Target, a CSD domain-containing protein: MAPRQVGIVKSFNDEKGFGLITPAGGGADLFVHFRNIQASGFKSLKEGQQVTFVAVQGQKGMQANEVITEE

Starting antibody Fv, numbered sequentially along each chain: VH: EVKLEESGGGLVQPGGSMKLSCAASGFTFSDYYMNWVRQSPEKGLEWVAEIQTKTNSYAIYYAESVKERFTILRDDSKSSVYLQMNSLRAEDTGIYYCSRMEEPVDPDTIDGLDVWGAGTTVTVSS VL: DIQMTQSPTSLSASVGETVTITCRTSENKSRLLTWYQQKQGKSPQVLVYNTDDLADGVPSRFSGSGSGTQYSLKINSLQPEDFGTYYCQHLFSDPLTFGGGTKLEIK

This is the structural model for those sequences.
Amino acid sequence: MAPRQVGIVKSFNDEKGFGLITPAGGGADLFVHFRNIQASGFKSLKEGQQVTFVAVQGQKGMQANEVITEE
Amino acid sequence: EVKLEESGGGLVQPGGSMKLSCAASGFTFSDYYMNWVRQSPEKGLEWVAEIQTKTNSYAIYYAESVKERFTILRDDSKSSVYLQMNSLRAEDTGIYYCSRMEEPVDPDTIDGLDVWGAGTTVTVSS
Amino acid sequence: DIQMTQSPTSLSASVGETVTITCRTSENKSRLLTWYQQKQGKSPQVLVYNTDDLADGVPSRFSGSGSGTQYSLKINSLQPEDFGTYYCQHLFSDPLTFGGGTKLEIK
């Protein structure tokens, strides 16, 4: 079971629903798709927003799953 | 050639059970979410269930109309997905399609059911 | 649950005409809308994904657009092979709801 990490949203394209998260602990940025954001409404992120997530190896690189925003 | 082939349909009485199978070939099955979608003249296309990949802990989702009666399963070693259907009702009658969806990993990911099988027919009738 | 309302339910048009099919969601909770074409006796095929991206091999006379709760599929200069039924689908996590379909018939 991969550990939950903290990161900062680097960018998020609201129209296409994807972005990048910079992990607080270092390492490469992770891809985030809106389907992997845990929210009840419109699933979106804002640049600079703190999040927690689970890092996983996806088909084409590292991605952030189970993304939770800190309000 | 990317291919999905459904089997296991047929005639069944109300309250009965049936198991559908879908065999995949021509792609890395374990990288794809797998879905069942059914079709009837009355309702058109109706999504039934999805089972996701190992990277998403094999998360499973069901349409409310089939929840607790149907079970979706996958076996990555056999490149196969299954639908166990219990307590069948007349409204479950239709053509059942197996379909795949790319795990969303980059902006070029297709965000839909990009390959479908030819379907297997389920008829629930007294 | 999110409702998908697709209109018109059926449409008769001539070869060479331009038609627009719409899909409306009951709530602004869906971003990715996918359009499928189903020809008589065949399984559906993806036409447009992510609202406006054409699938490989789809002619440029097809285009998708929309945002929020309102989405459209436009077919310029209809061809004989374009007749069939068109479905929209959103990819909100649960349920993955389809529209009711639009049957496009040759006049």

All structures and mutation effects here are computational predictions, not measurements.

## Step 1

Problem: What does heavy-chain N56Q/V105S do to the starting design?

Solution: The predicted effect is positive, and this design becomes the incumbent. A previously uncertain binding mode becomes defined. In CDR-H2, the longer Q56 rests against target N36 and N65, while S105 in CDR-H3 grazes target F31, Q59, K60 and Q63. Extra reach or a small polar side chain may help, but neither is tested alone.

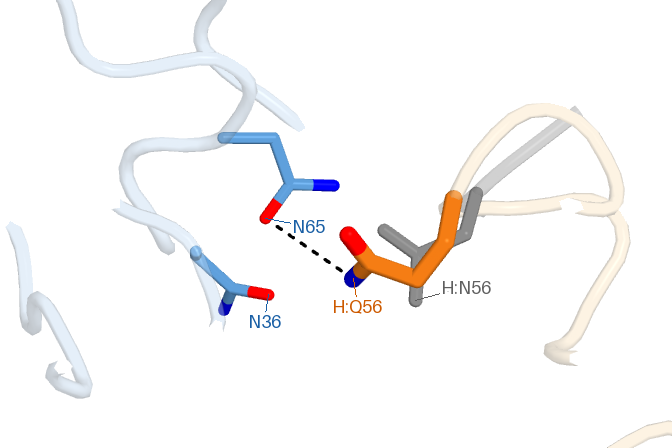
Heavy-chain N56Q, with the old side chain gray, the new one orange, and target N36 and N65 blue. Throughout, dashed lines are the polar contacts of just the one model drawn; the text follows the consensus of the predictions, so the two can differ.

## Step 2

Problem: How does heavy-chain Q56N/D111F with light-chain R31E fare?

Solution: It is predicted to bind far more weakly, and no reliable pose emerges. Besides reverting Q56, it removes two hydrogen-bonding residues: heavy-chain D111, which engages target H33, and light-chain R31, which engages the target D14 backbone. Glutamate near that acidic residue may also be repelled.

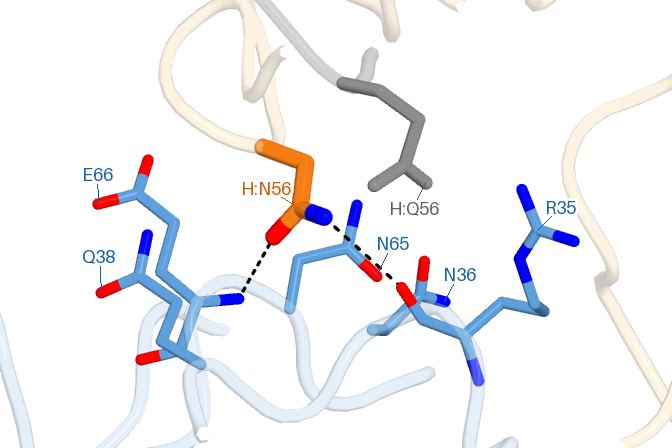
Heavy-chain Q56N near target R35, N36 and N65.

## Step 3

Problem: What follows from heavy-chain S57N with light-chain K29R?

Solution: Predicted binding is essentially unchanged, so the incumbent stays. Either residue at heavy-chain 57 only skims target E66. In CDR-L1, arginine lies against target F42 as lysine does, suggesting that both long, positive side chains serve.

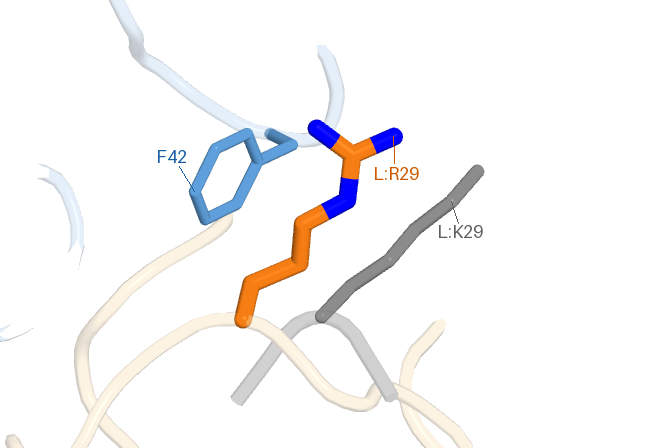
Light-chain K29R beside target F42, with the old binder overlaid on the new pose.

## Step 4

Problem: Does heavy-chain E50S with light-chain R31S/S93M help or hurt?

Solution: The predicted effect is strongly negative. The serines replace heavy-chain E50, which forms a salt bridge with target R35, and light-chain R31, which contacts target D14. Methionine adds bulk where light-chain S93 brushes target G41. Lost polar contacts may be responsible, but the new pose is too uncertain to tell.

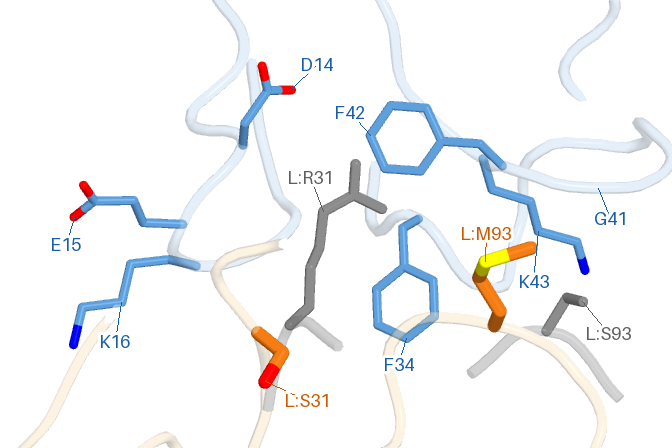
Light-chain R31S/S93M near target D14, G41 and F42.

## Step 5

Problem: What is the effect of heavy-chain E50H/T55N/E102H?

Solution: A weaker binder is expected, with no dependable placement on the target. Histidine lacks the negative charge that pairs E50 with target R35. In the incumbent, T55 in CDR-H2 meets target V56 and N65, while E102 in CDR-H3 hardly reaches target Q59. Any of the three could contribute.

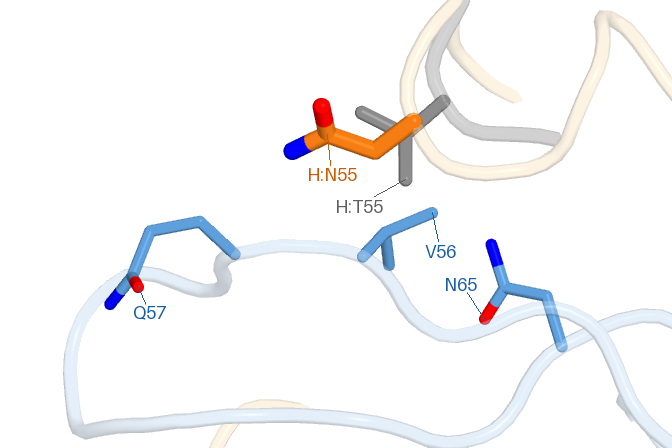
Heavy-chain T55N near target V56, Q57 and N65.

## Step 6

Problem: How does heavy-chain Y33R/D106N with light-chain N50S compare?

Solution: It is predicted to bind more weakly, and its pose is unresolved. Neutralizing D106 in CDR-H3 removes a salt bridge to target K60, while Y33R in CDR-H1 may bring a repelling charge near target R35. Light-chain N50 has no consistent contact to lose.

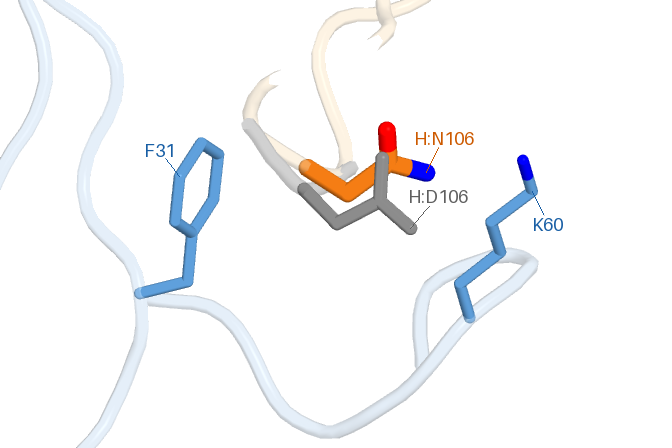
Heavy-chain D106N near target F31 and K60.

## Step 7

Problem: What happens with heavy-chain Q56N and light-chain K29I?

Solution: The predicted effect is negative. The mutations alter residues that sit against target N36 and N65, and target F42, respectively. Like the other designs with heavy-chain N56, this one lacks a settled pose, hinting that glutamine's length matters, although K29I may share the blame.

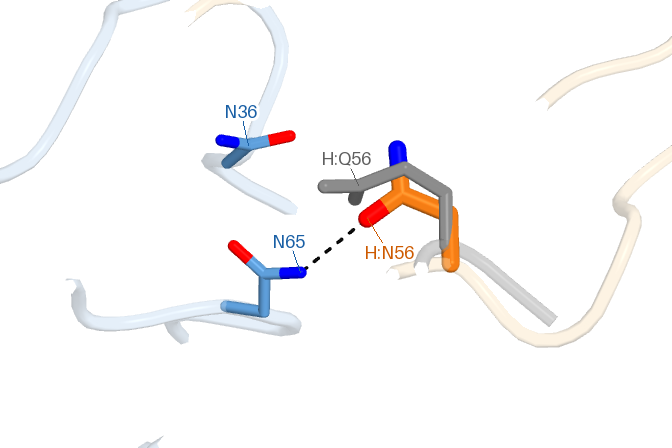
Heavy-chain Q56N beside target N36 and N65.

## Step 8

Problem: What does light-chain F92W do alone?

Solution: The design is predicted to bind more tightly and becomes the incumbent. In CDR-L3, W92 keeps the contact with target F42 and adds a backbone-to-backbone hydrogen bond with target K43. Elsewhere, heavy-chain P104 gains a backbone hydrogen bond to target N36, while light-chain L32 leaves target F34. The larger ring may seat the loops more favorably.

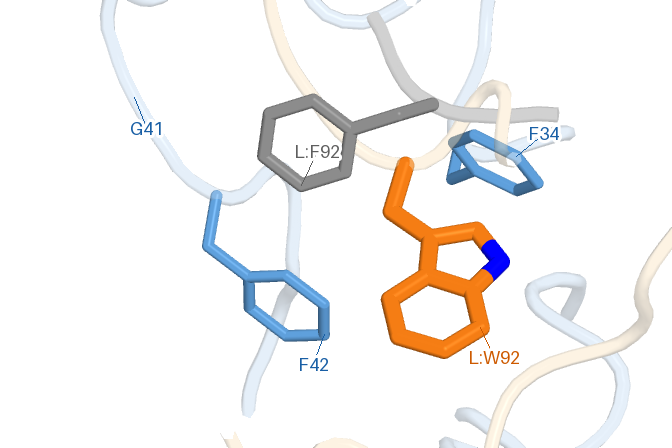
Light-chain F92W near target F34, G41 and F42.

## Step 9

Problem: What does heavy-chain D111F do alone?

Solution: A much weaker binder is expected. This CDR-H3 residue trades its hydrogen bond to target H33 for simple packing, and the pose shifts. Heavy-chain Y33 and T55 lose hydrogen bonds to target N36 and N65, though heavy-chain Q56 gains others. A bulky nonpolar ring seems a poor substitute for the small carboxylate.

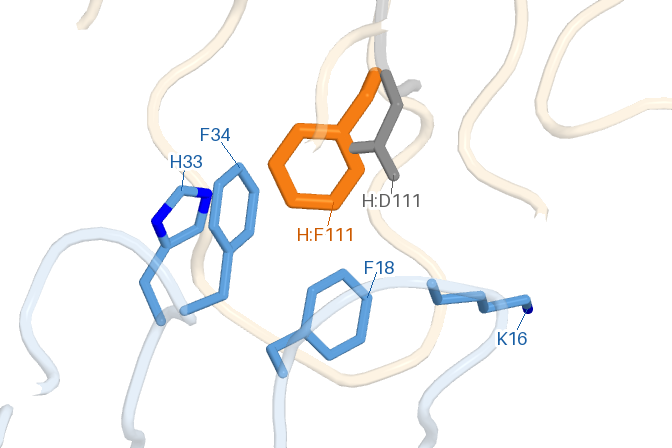
Heavy-chain D111F near target F18, H33 and F34, with the old binder overlaid on the new pose.

## Step 10

Problem: How does heavy-chain D31H/D111F fare?

Solution: It is predicted to bind more weakly. H31 in CDR-H1 settles against target Q59, which aspartate scarcely reaches, but F111 again gives up the hydrogen bond to target H33. Given step 9, D111F is the likely cause.

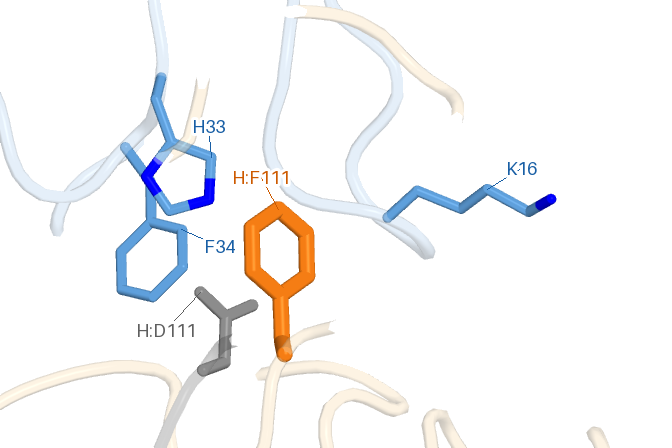
Heavy-chain D111F near target K16, H33 and F34.

## Step 11

Problem: What follows from heavy-chain D31H/M101L?

Solution: The predicted effect is negative. H31 hydrogen-bonds to target Q59, but L101 loses methionine's faint contact with target R35. Nearby, heavy-chain E103 and P104 lose hydrogen bonds to target N65 and N36, so a disturbed CDR-H3 may outweigh the gain.

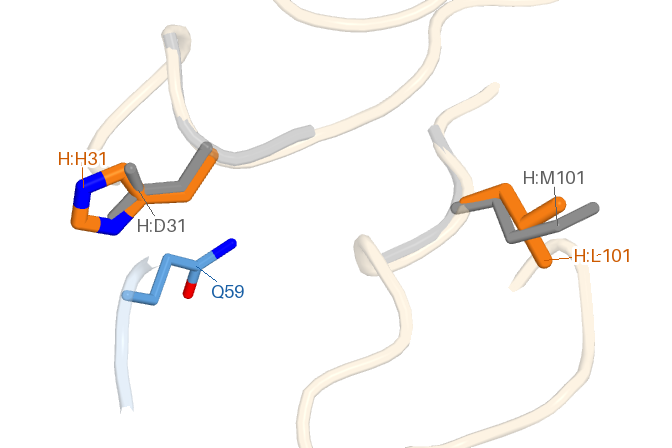
Heavy-chain D31H/M101L and target Q59, with the old binder overlaid on the new pose.

## Step 12

Problem: Does heavy-chain D31T/Y33D with light-chain R31H help or hurt?

Solution: This is expected to be a stronger binder, and it becomes the incumbent. Heavy-chain T31 nestles against target Q59, and heavy-chain D33 exchanges tyrosine's hydrogen bond to target N36 for a salt bridge with target R35. Light-chain H31 loses arginine's salt bridge to target D14, yet keeps hydrogen bonds to the target backbone at D14 and K43 and packing against G17, F34 and F42. The new charge pair plausibly helps, but its contribution is not isolated.

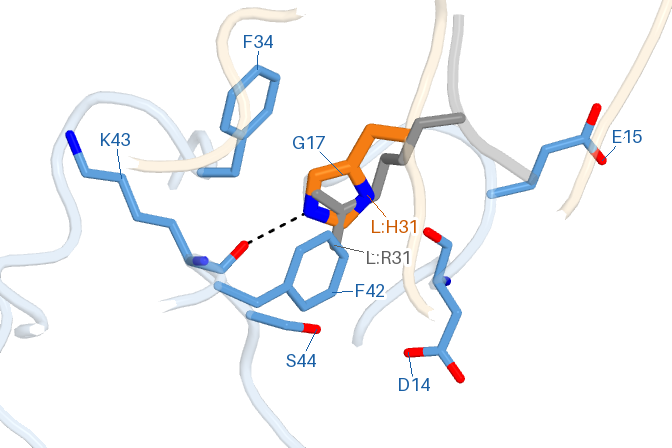
Light-chain R31H among target D14, G17, F34, F42 and K43.

## Step 13

Problem: What is the effect of light-chain H31R/D53E?

Solution: Weaker binding is predicted. R31 regains its salt bridge to target D14, while light-chain W92 loses contact with target F34. Neither acid at position 53 in CDR-L2 engages the target consistently. Compact histidine may suit this aromatic patch better, though the contacts do not fully explain the result.

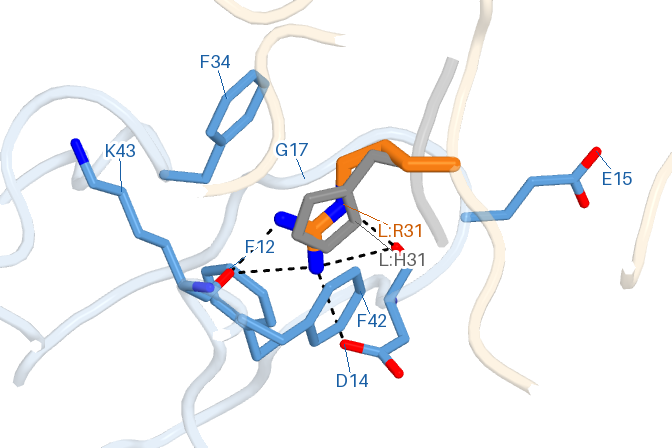
Light-chain H31R among target D14, F34, F42 and K43.

## Step 14

Problem: What does heavy-chain D111F do to the present incumbent?

Solution: The predicted effect is large and negative. D111 now hydrogen-bonds to target H33, touches target F34 and forms a salt bridge with target R35, whereas phenylalanine merely leans on H33. Heavy-chain M101, E102 and P104 also lose R35, and its renewed pairing with heavy-chain E50 apparently cannot compensate.

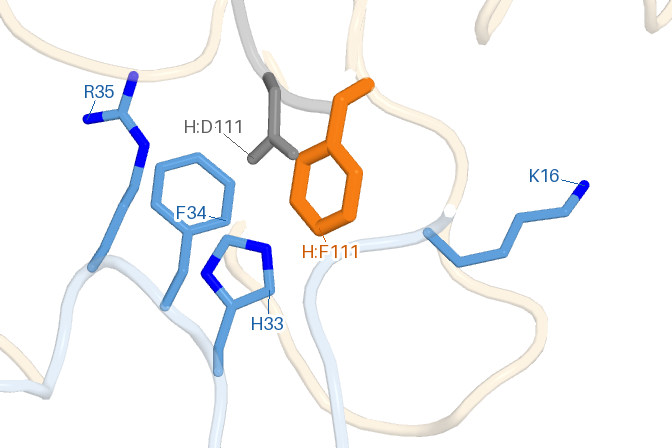
Heavy-chain D111F near target H33, F34 and R35.

## Step 15

Problem: How does heavy-chain D111F with light-chain H31R/P95S compare?

Solution: It is predicted to bind more weakly. The pose shifts, and CDR-H3 again loses contacts with target R35, which light-chain S95 only grazes. Light-chain R31 engages target E15 instead of the patch around target F34 and F42. D111F probably contributes, given its effect alone.

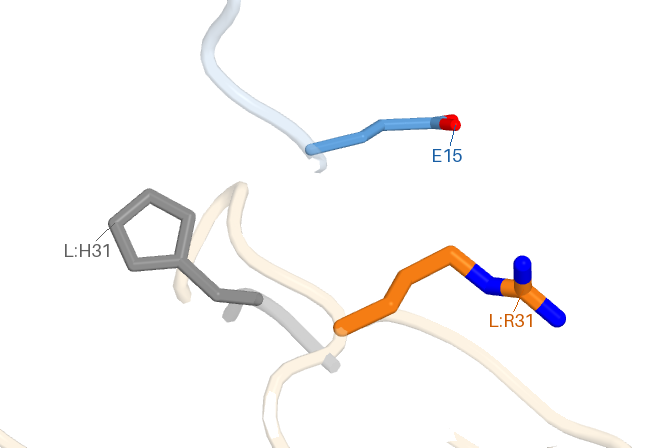
Light-chain H31R beside target E15, with the old binder overlaid on the new pose.

## What the predictions favor

The best design comes from step 12 and is predicted to bind far more tightly than the start, with a confidently modelled interface. It carries heavy-chain D31T/Y33D/N56Q/V105S and light-chain R31H/F92W.

Final sequence: VH: EVKLEESGGGLVQPGGSMKLSCAASGFTFSTYDMNWVRQSPEKGLEWVAEIQTKTQSYAIYYAESVKERFTILRDDSKSSVYLQMNSLRAEDTGIYYCSRMEEPSDPDTIDGLDVWGAGTTVTVSS VL: DIQMTQSPTSLSASVGETVTITCRTSENKSHLLTWYQQKQGKSPQVLVYNTDDLADGVPSRFSGSGSGTQYSLKINSLQPEDFGTYYCQHLWSDPLTFGGGTKLEIK

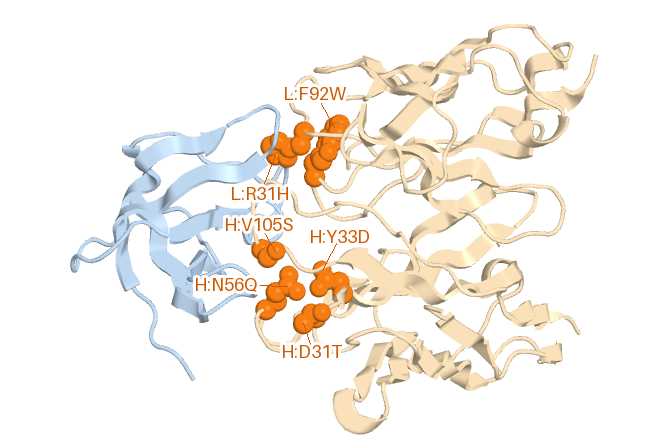
The final complex, with the target pale blue, the binder pale orange and side chains changed from the start as orange spheres.

The clearest preferences, each isolated by a single mutation, are aspartate over phenylalanine at heavy-chain 111, beside target H33 and R35, and tryptophan over phenylalanine at light-chain 92, against target F34 and F42.

More tentatively, the predictions favor acids facing the target's positive charges: heavy-chain D33 at target R35 and heavy-chain D106 at target K60. Neutral polar heavy-chain T31, T55 and Q56 suit target Q59, N65 and N36, respectively. Rings cover the aromatic surface, with light-chain H31 on target F34 and F42 and heavy-chain P107 on target F18 and F31. Lysine or arginine serves at light-chain 29.

Above all, the predictions argue against heavy-chain D111F. On evidence from combined mutations only, they also discourage shortening heavy-chain Q56, neutralizing heavy-chain E50 or D106, placing arginine at heavy-chain 33, and putting glutamate or serine at light-chain 31.